Sixteen mutants of a minibinder for the terminase small subunit

The only tryptophan in this target, the terminase small subunit, sits on a loop at the binding site, beside a run of polar and charged residues. Next to that loop, the target's helices offer a different surface, with greasy side chains set among acidic ones. A binder here has to satisfy both. The two chains were:

Target: MYLIECANAYLAAVQLEQKEMDYQTAFAVMMVKKQLQSHVEFLQSEEMKLAEKYGEKDEKGNVKWTERGTFPYRDADAAAGYQKERRALGMTQVEDDFTVQHAPVPEKITPMQLEALEKFIVFGGEG
Starting binder: MKLNPKTKEEALAQIKEAKKVFEKEAENAGEKEILLLLWLFMFFVRQLWENFDIDDDEELAKEIEKQAKSAFKYYEEVQKKKKKKKQ

Folding the sequences together gives this model.
């Protein structure tokens, strides 16, 4: 399993969190978030290191973060390097030692969310 | 039903929807959780960017920047409210 898959699943779980979910779906979503939180936090941390490596610095030596949470690259080579390393980071393999959850099919789930969660939640099976 | 956007208009629509989700979740989230949610929104934007080679489209890039700036402003507003309530 890749880190990018963990992040996509975590995002989909966040998007599915609603106040009016049935108990089984709410538990499944919560468990997916809990099981993947450390992986997502690691990915976030490593991307910040890449920003430090490739980002343009201000007078104090800090990355010039914009108010929108992005940063300018030092040059075109830095931009290419950042994208290449960020892609490789997302393709880092992690162990598949998570517990698969079971939930009824949610009424409002997108195909993108279904695809992102397919390894983590079995929808519509025996609960 | 589309798994990945096939047009620039679809990509922008998905980004706007993801921003709405971020804003809704941020209302009830703790201080550290809101930052992770903002990062997740920006992560989603970057995922779409890679699929559409957005760097060559100035108009789409400007619209995406507007959405990201709006999300960051919202994050700052929510953080101010939560810190104010703690006082």
């Amino acid at each position: 399993m890749y880190l990018i898959e963990c992040a996509n699943a975590y995002l989909a779980a966040v998007q599915l969190e609603q106040k009016e979910m049935d108990y089984q779906t709410a538990f499944a979503v919560m468990m997916v978030k809990k099981q993947l939180q450390s992986h997502v936090e690691f990915l976030q941390s490593e991307e910040m290191k890449l920003a430090e490596k490739y980002g343009e610095k201000d007078e104090k030596g800090n990355v010039k973060w914009t108010e929108r949470g992005t940063f300018p690259y030092r040059d075109a080579d830095a931009a290419a390097g950042y994208q290449k390393e960020r892609r490789a980071l997302g393709m880092t393999q992690v162990e598949d030692d998570f517990t698969v959850q079971h939930a009824p099919v949610p009424e409002k789930i997108t195909p993108m969310q279904l695809e992102a969660l397919e390894k983590f939640i079995v929808f519509g099976g025996e609960g | 039903m589309k798994l990945n956007p096939k047009t620039k208009e679809e990509a922008l629509a998905q980004i706007k929807e993801a921003k709405k989700v971020f804003e809704k979740e941020a209302e009830n989230a703790g201080e550290k959780e809101i930052l992770l949610l903002l990062w997740l929104f920006m992560f989603f934007v970057r995922q779409l960017w890679e699929n559409f080679d957005i760097d060559d489209d100035e108009e789409l890039a400007k619209e995406i920047e507007k959405q990201a700036k709006s999300a960051f402003k919202y994050y700052e507003e929510v953080q101010k409210k939560k810190k104010k309530k703690k006082q």

The tryptophan is W65, and its loop neighbors include T66, E67, R68 and G69. On the helices, Y10, L11, V14 and M112 supply greasy surface, while E17, E47 and E115 supply negative charge. The binder, 87 residues long, has three helices. At the start its second helix carried most of the interface: W39, L40, F43 and F44 lay against the target's helices, and R46 and E50 made salt bridges. The third helix met the loop through E65, A68, K69 and F72.

Every statement about binding below is read from predicted structures; nothing was measured. Each mutant was built on the running best, the highest-ranked design up to that point, and its substitutions were kept only if it ranked better.

1. Mutant 1 carried W39Q and F72S, and it ranked worse than the running best, which stayed as it was. In the starting design, W39 on the second helix covered the target's V40, L43, Q44 and E47 and also hydrogen-bonded to E47. F72, on the third helix, rested on the target's E67. The mutant had no reliably placed interface, so its new contacts could not be read. A likely reason is size: glutamine is much smaller than tryptophan and would cover less of the target. Serine at 72 was also a large cut, and the two effects cannot be separated.

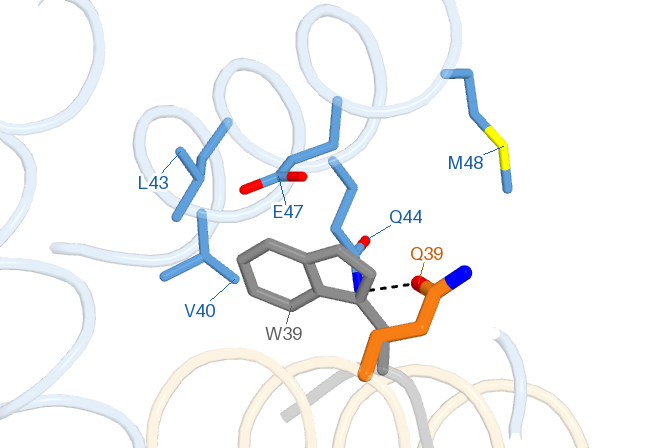
W39Q, with the old side chain in gray, the new one in orange, and the target's V40, L43, Q44, E47 and M48 in blue. Dashes in these pictures mark polar contacts in a single prediction; the text goes by what most predictions agree on, which may be fewer bonds.

2. The next substitutions were K2R, in the loop at the start of the binder, and F43A, on the second helix. Predicted affinity decreased, and neither was kept. K2 had only grazed the target's P111, and arginine would keep its positive charge. F43 had more to lose, since it lay against the target's I4 and A7. Alanine probably left too little greasy surface there, although the model did not settle on a placement that would show it.

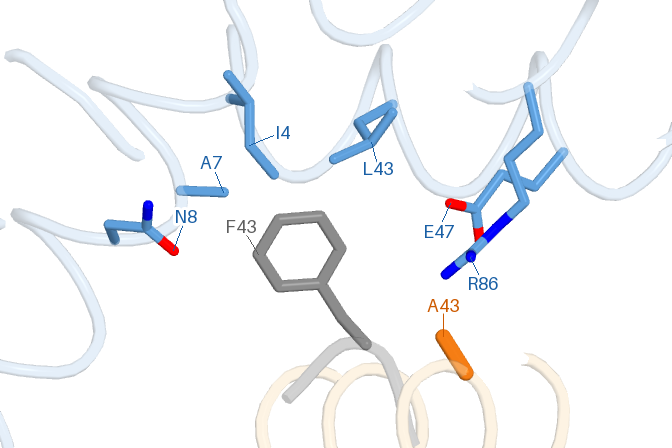
F43A, shown with the target's I4, A7, N8, L43, E47 and R86.

3. L35F and L40F enlarged two leucines on the second helix. The mutant came out behind in the prediction, and the running best was unchanged. L35 sat at the edge, just reaching the target's Q44, whereas L40 was buried against Y10 and L11. Phenylalanine is greasy too, so loss of greasy character is not the problem; its extra bulk may not have fitted. With no dependable pose for the pair, that remains an inference.

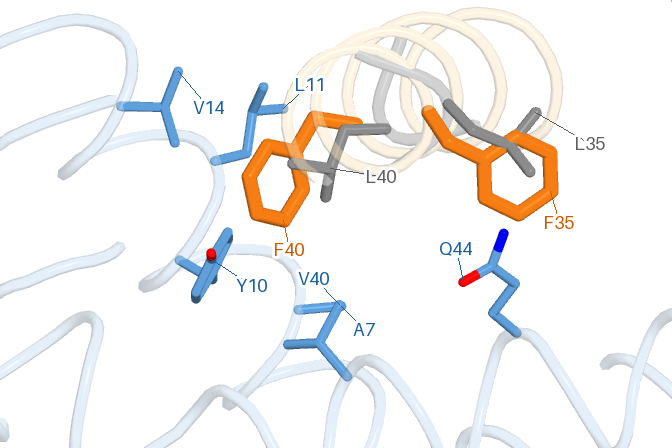
L40F and L35F, laid onto the earlier design's pose, with the target's A7, Y10, L11, V14, V40 and Q44.

4. Mutant 4 combined Q47F on the second helix with A68D on the third. Its predicted binding was weaker, so both were dropped. Q47 had touched the target's I4, and A68 had rested on the target's R68. On paper, a greasy ring near I4 and an acid near R68 both look reasonable. The contacts do not explain the result, and the new interface was not modelled with any confidence.

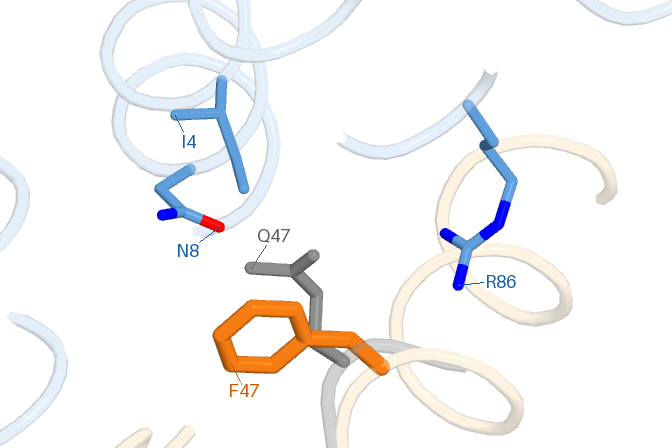
Q47F, laid onto the earlier design's pose, with the target's I4, N8 and R86.

5. N51R was made alone, near the end of the second helix, and predicted affinity increased. The substitution was carried forward. N51 had made no lasting contact with the target, while R51 formed a salt bridge with the target's E115. Because this was the only change, the gain can be assigned to it, and the new pairing of opposite charges is the likely reason. Elsewhere, L36 gained contact with the target's Q44, while E25, R46 and Q47 lost contacts with V14, R86 and I4.

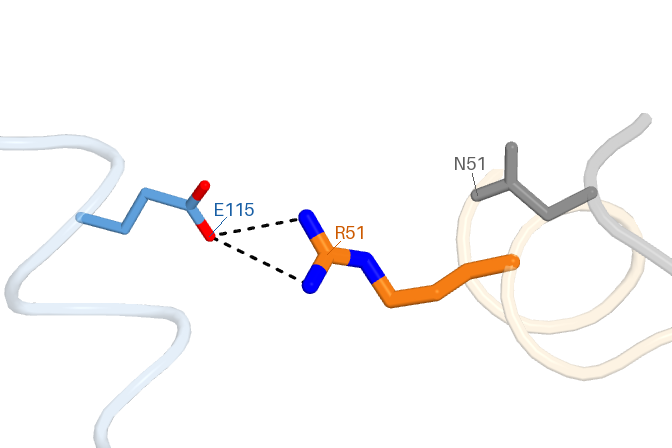
N51R, with the target's E115.

6. Three substitutions came together in mutant 6: F44Y on the second helix, and A68E and K69A on the third. It ranked worse, and the running best kept F44, A68 and K69. Y44 still lay against the target's L11 and M112, just as F44 had. E68 only brushed the target's R68, and A69 no longer reached E67. Alanine is short and uncharged, so losing lysine there may have hurt. R46 regained R86, and F72 now met R68 and G69, but these contacts did not rescue the prediction.

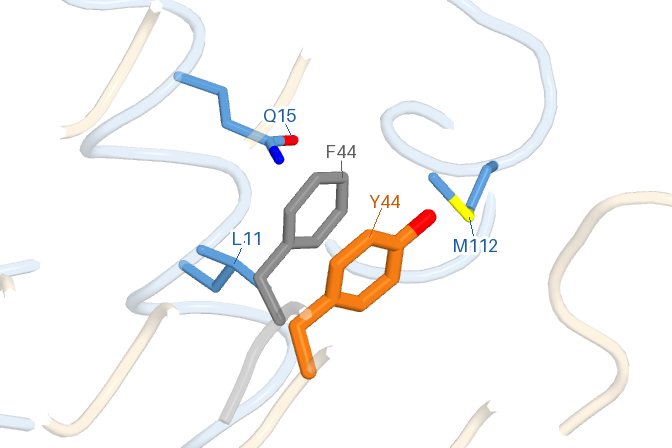
F44Y, with the target's L11, Q15 and M112.

7. F43L and V45I were both on the second helix. The mutant came out ahead in the prediction and became the running best. F43 had been lying on the target's I4, A7 and N8; L43 shifted to A7 and L11. Position 45 made no steady contact before or after. Leucine may suit this spot because it stays greasy while taking less room than phenylalanine, but the pair was never split. R46 also met the target's R86 again, and Q47 reached M112.

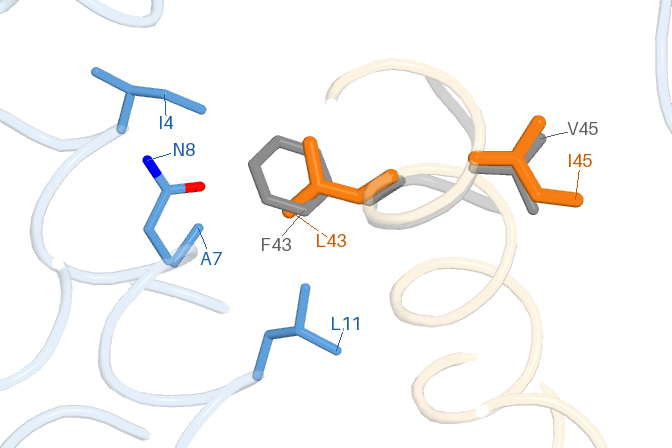
F43L and V45I, with the target's I4, A7, N8 and L11.

8. Mutant 8 paired Q14V, on the first helix, with F72H, on the third. Predicted affinity was far lower, and both substitutions were discarded. Q14 had no steady partner on the target, while F72 now rested on W65. Histidine is more polar than phenylalanine and may be a poorer match for that tryptophan. This seems a small cause for so large a drop, and the mutant's interface was too uncertain to show more.

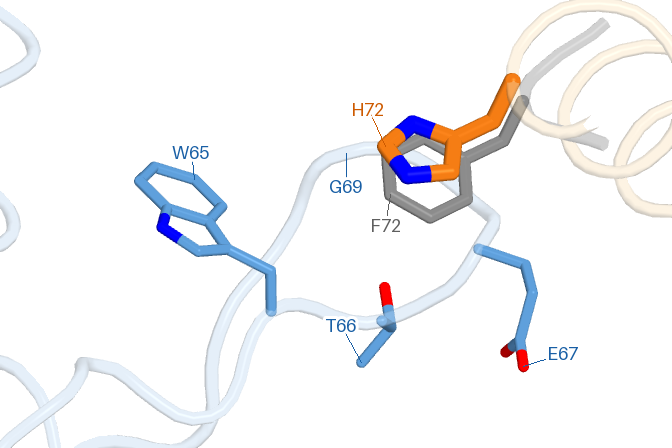
F72H, with the target's W65, T66, E67 and G69.

9. With L40I and R46E, both on the second helix, predicted binding was much weaker, and the running best stood. L40 had been packed against the target's Y10 and L11. R46 had a salt bridge with the target's E47, although it also sat near the positively charged R86. Glutamate at 46 would place negative charge beside E47, a probable source of repulsion. The share due to L40I is unknown, and the model offered no trustworthy pose.

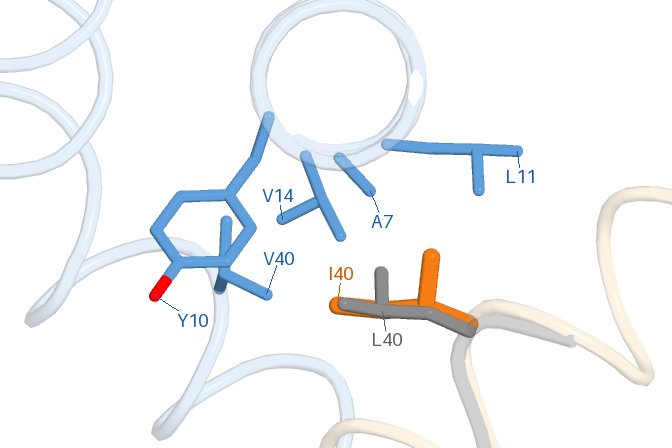
L40I, laid onto the earlier design's pose, with the target's A7, Y10, L11, V14 and V40.

10. K24G on the first helix was joined by L36Q and E50K on the second. The mutant ranked far worse, and none of the three was kept. K24 had only skimmed the target's Q18. L36 had lain on Y10 and Q44, and E50 had made a salt bridge with the target's R86. Lysine at 50 would turn that attraction into a clash of like charges, a plausible part of the loss. No clear interface was predicted, so the three cannot be told apart.

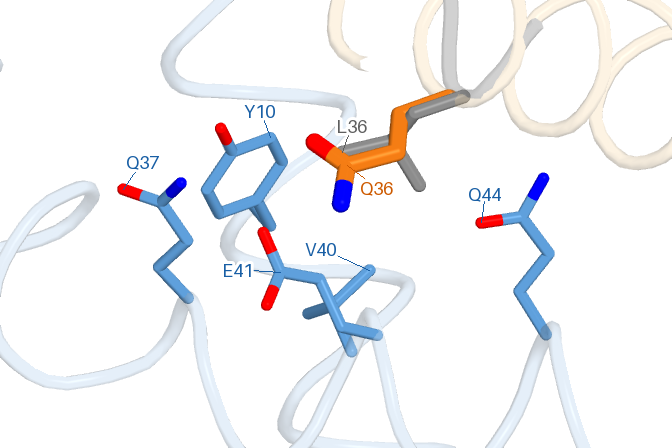
L36Q, laid onto the earlier design's pose, with the target's Y10, Q37, V40, E41 and Q44.

11. W39F and R46H changed two residues of the second helix, and the mutant fell far behind in the prediction. The running best kept W39 and R46. This time the new contacts were visible. F39 still covered the target's L43, Q44 and E47, but it lost A7, V40 and the hydrogen bond to E47. H46 lost the salt bridge with E47 and barely met R86. Phenylalanine is smaller than tryptophan and cannot hydrogen-bond through its side chain, which fits the losses at 39. Both positions lost contacts, so neither can be blamed alone.

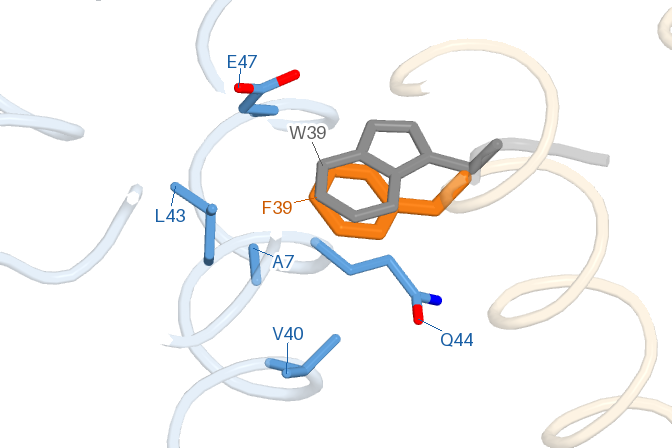
W39F, with the target's A7, V40, L43, Q44 and E47.

12. Mutant 12 brought E25K on the first helix, L35Q on the second and F72M on the third. Predicted affinity increased, and all three were carried forward. E25 had faced the target's E17, negative against negative; K25 formed a salt bridge with E17 and lay on V14. That reversal of charge is the clearest likely reason. Q35 merely touched Q44, as L35 had, and M72 gave up W65 for a light contact with T66. The three were not tested separately.

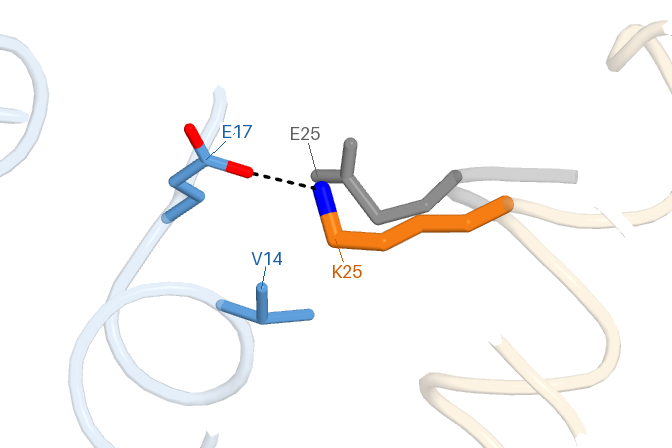
E25K, with the target's V14 and E17.

13. L40F returned, now with F44Q and R51I, all on the second helix. Predicted binding was far weaker, and the running best did not change. The mutant put three working contacts at risk: L40 on the target's Y10 and L11, F44 on L11 and M112, and the R51 salt bridge with E115. Isoleucine has no charge and could not keep that bridge, which probably contributed. The interface was not confidently placed, so the damage cannot be divided among the three.

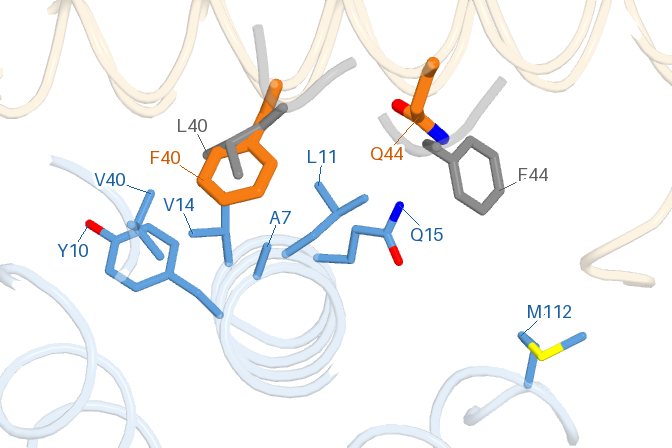
L40F and F44Q, with the target's A7, Y10, L11, V14, Q15, V40 and M112.

14. L43D and F44V altered neighbors on the second helix, and the mutant ranked far worse. Neither was kept. L43 had nestled against the target's I4 and A7, and F44 against L11 and M112. Aspartate brings negative charge to a greasy spot, where it likely fits badly. Valine stays greasy but is smaller than phenylalanine. The model gave no firm pose, so their separate effects are unknown.

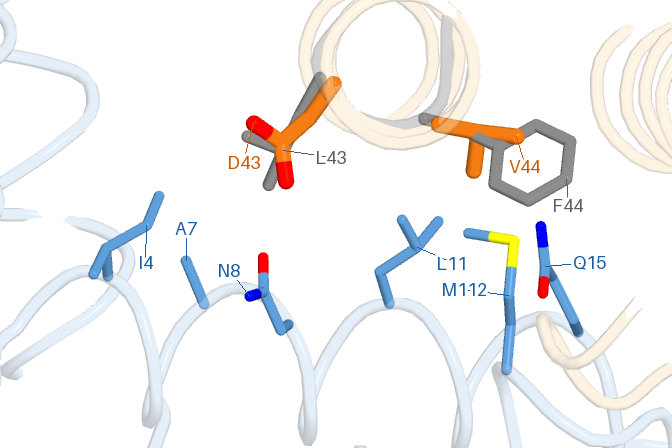
L43D and F44V, laid onto the earlier design's pose, with the target's I4, A7, N8, L11, Q15 and M112.

15. Q35K on the second helix and M72I on the third left predicted affinity essentially unchanged, so the running best kept Q35 and M72. There were new contacts: the backbone at K35 hydrogen-bonded to the target's Q44, I72 lay on W65, and K32 formed a salt bridge with E41. Why these brought no predicted gain is not clear from the contacts.

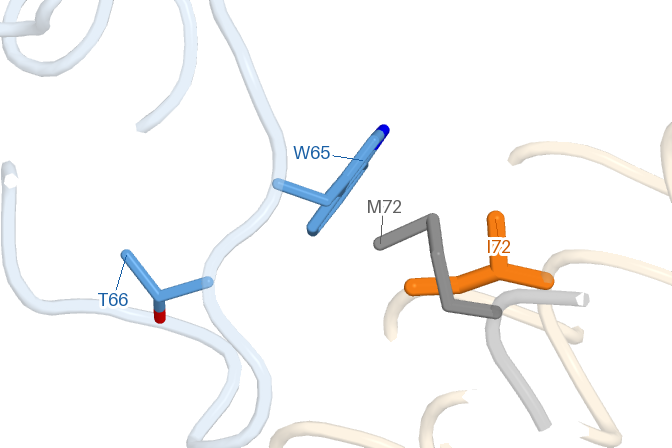
M72I, with the target's W65 and T66.

16. M42R and W49F, both on the second helix, made up the last mutant. It ranked better than the running best and replaced it. M42 had touched the target's G69; R42 covered both G69 and W65. W49 had made no steady contact, while F49 rested on R68. Arginine's positive charge can sit favorably against an aromatic ring, which may explain part of the gain. F22 also met L11 and V14, and the backbone at Q35 hydrogen-bonded to Q44, while L48 lost M112. The two substitutions were not separated.

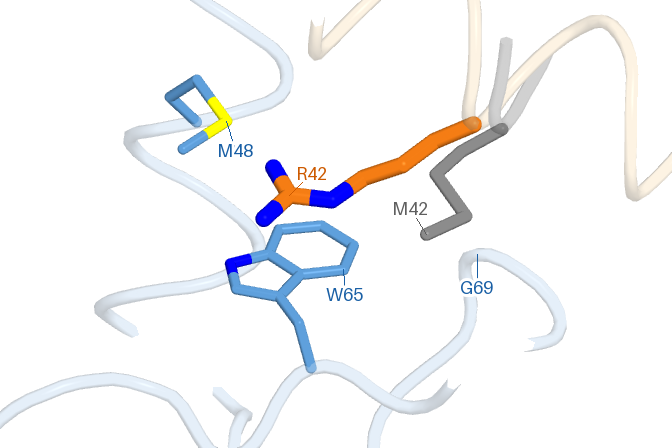
M42R, with the target's M48, W65 and G69.

Mutant 16 was the overall best, and it ranked far better than the starting design in the prediction. It carried E25K, L35Q, M42R, F43L, V45I, W49F, N51R and F72M.

Final binder: MKLNPKTKEEALAQIKEAKKVFEKKAENAGEKEIQLLLWLFRLFIRQLFERFDIDDDEELAKEIEKQAKSAMKYYEEVQKKKKKKKQ

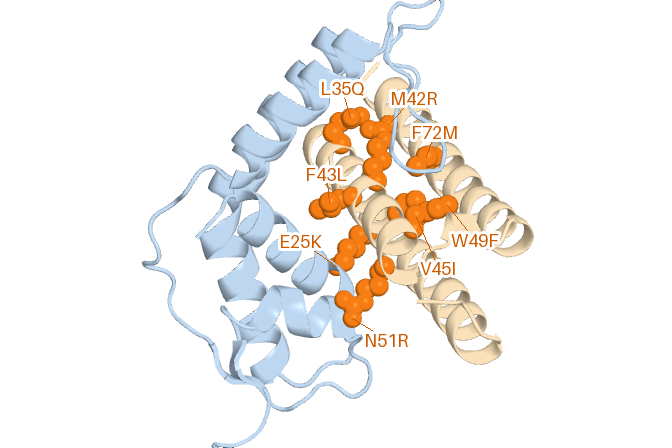
The whole final complex, with the target in pale blue, the binder in pale orange, and side chains that differ from the start as orange spheres.

What this target wants from a binder, as far as the predictions go, is a second helix that is greasy in the middle and charged at chosen points. They favor tryptophan at 39, where both smaller replacements came with losses, and leucine at 40, where phenylalanine and isoleucine did too. They favor phenylalanine at 44 against L11 and M112, and a mid-sized greasy residue at 43, where leucine did better than alanine or aspartate. Most of these substitutions arrived in company, so the evidence for any one position is suggestive.

Charge should answer charge. Arginine at 51, facing E115, has the firmest support because it was tested alone. Lysine at 25 facing E17, arginine at 46 near E47 and glutamate at 50 near R86 follow the same logic with less certainty. At the loop, arginine at 42 beside W65 looks promising. Position 72 tolerated methionine or isoleucine, while mutants with serine or histidine there fell behind.

The predictions advise against shrinking W39, placing acid at 43 or 46, or reversing the charge at 50. They also warn against trusting a simple charge match everywhere: both mutants with an acid at 68, near R68, ranked worse, though each carried other changes.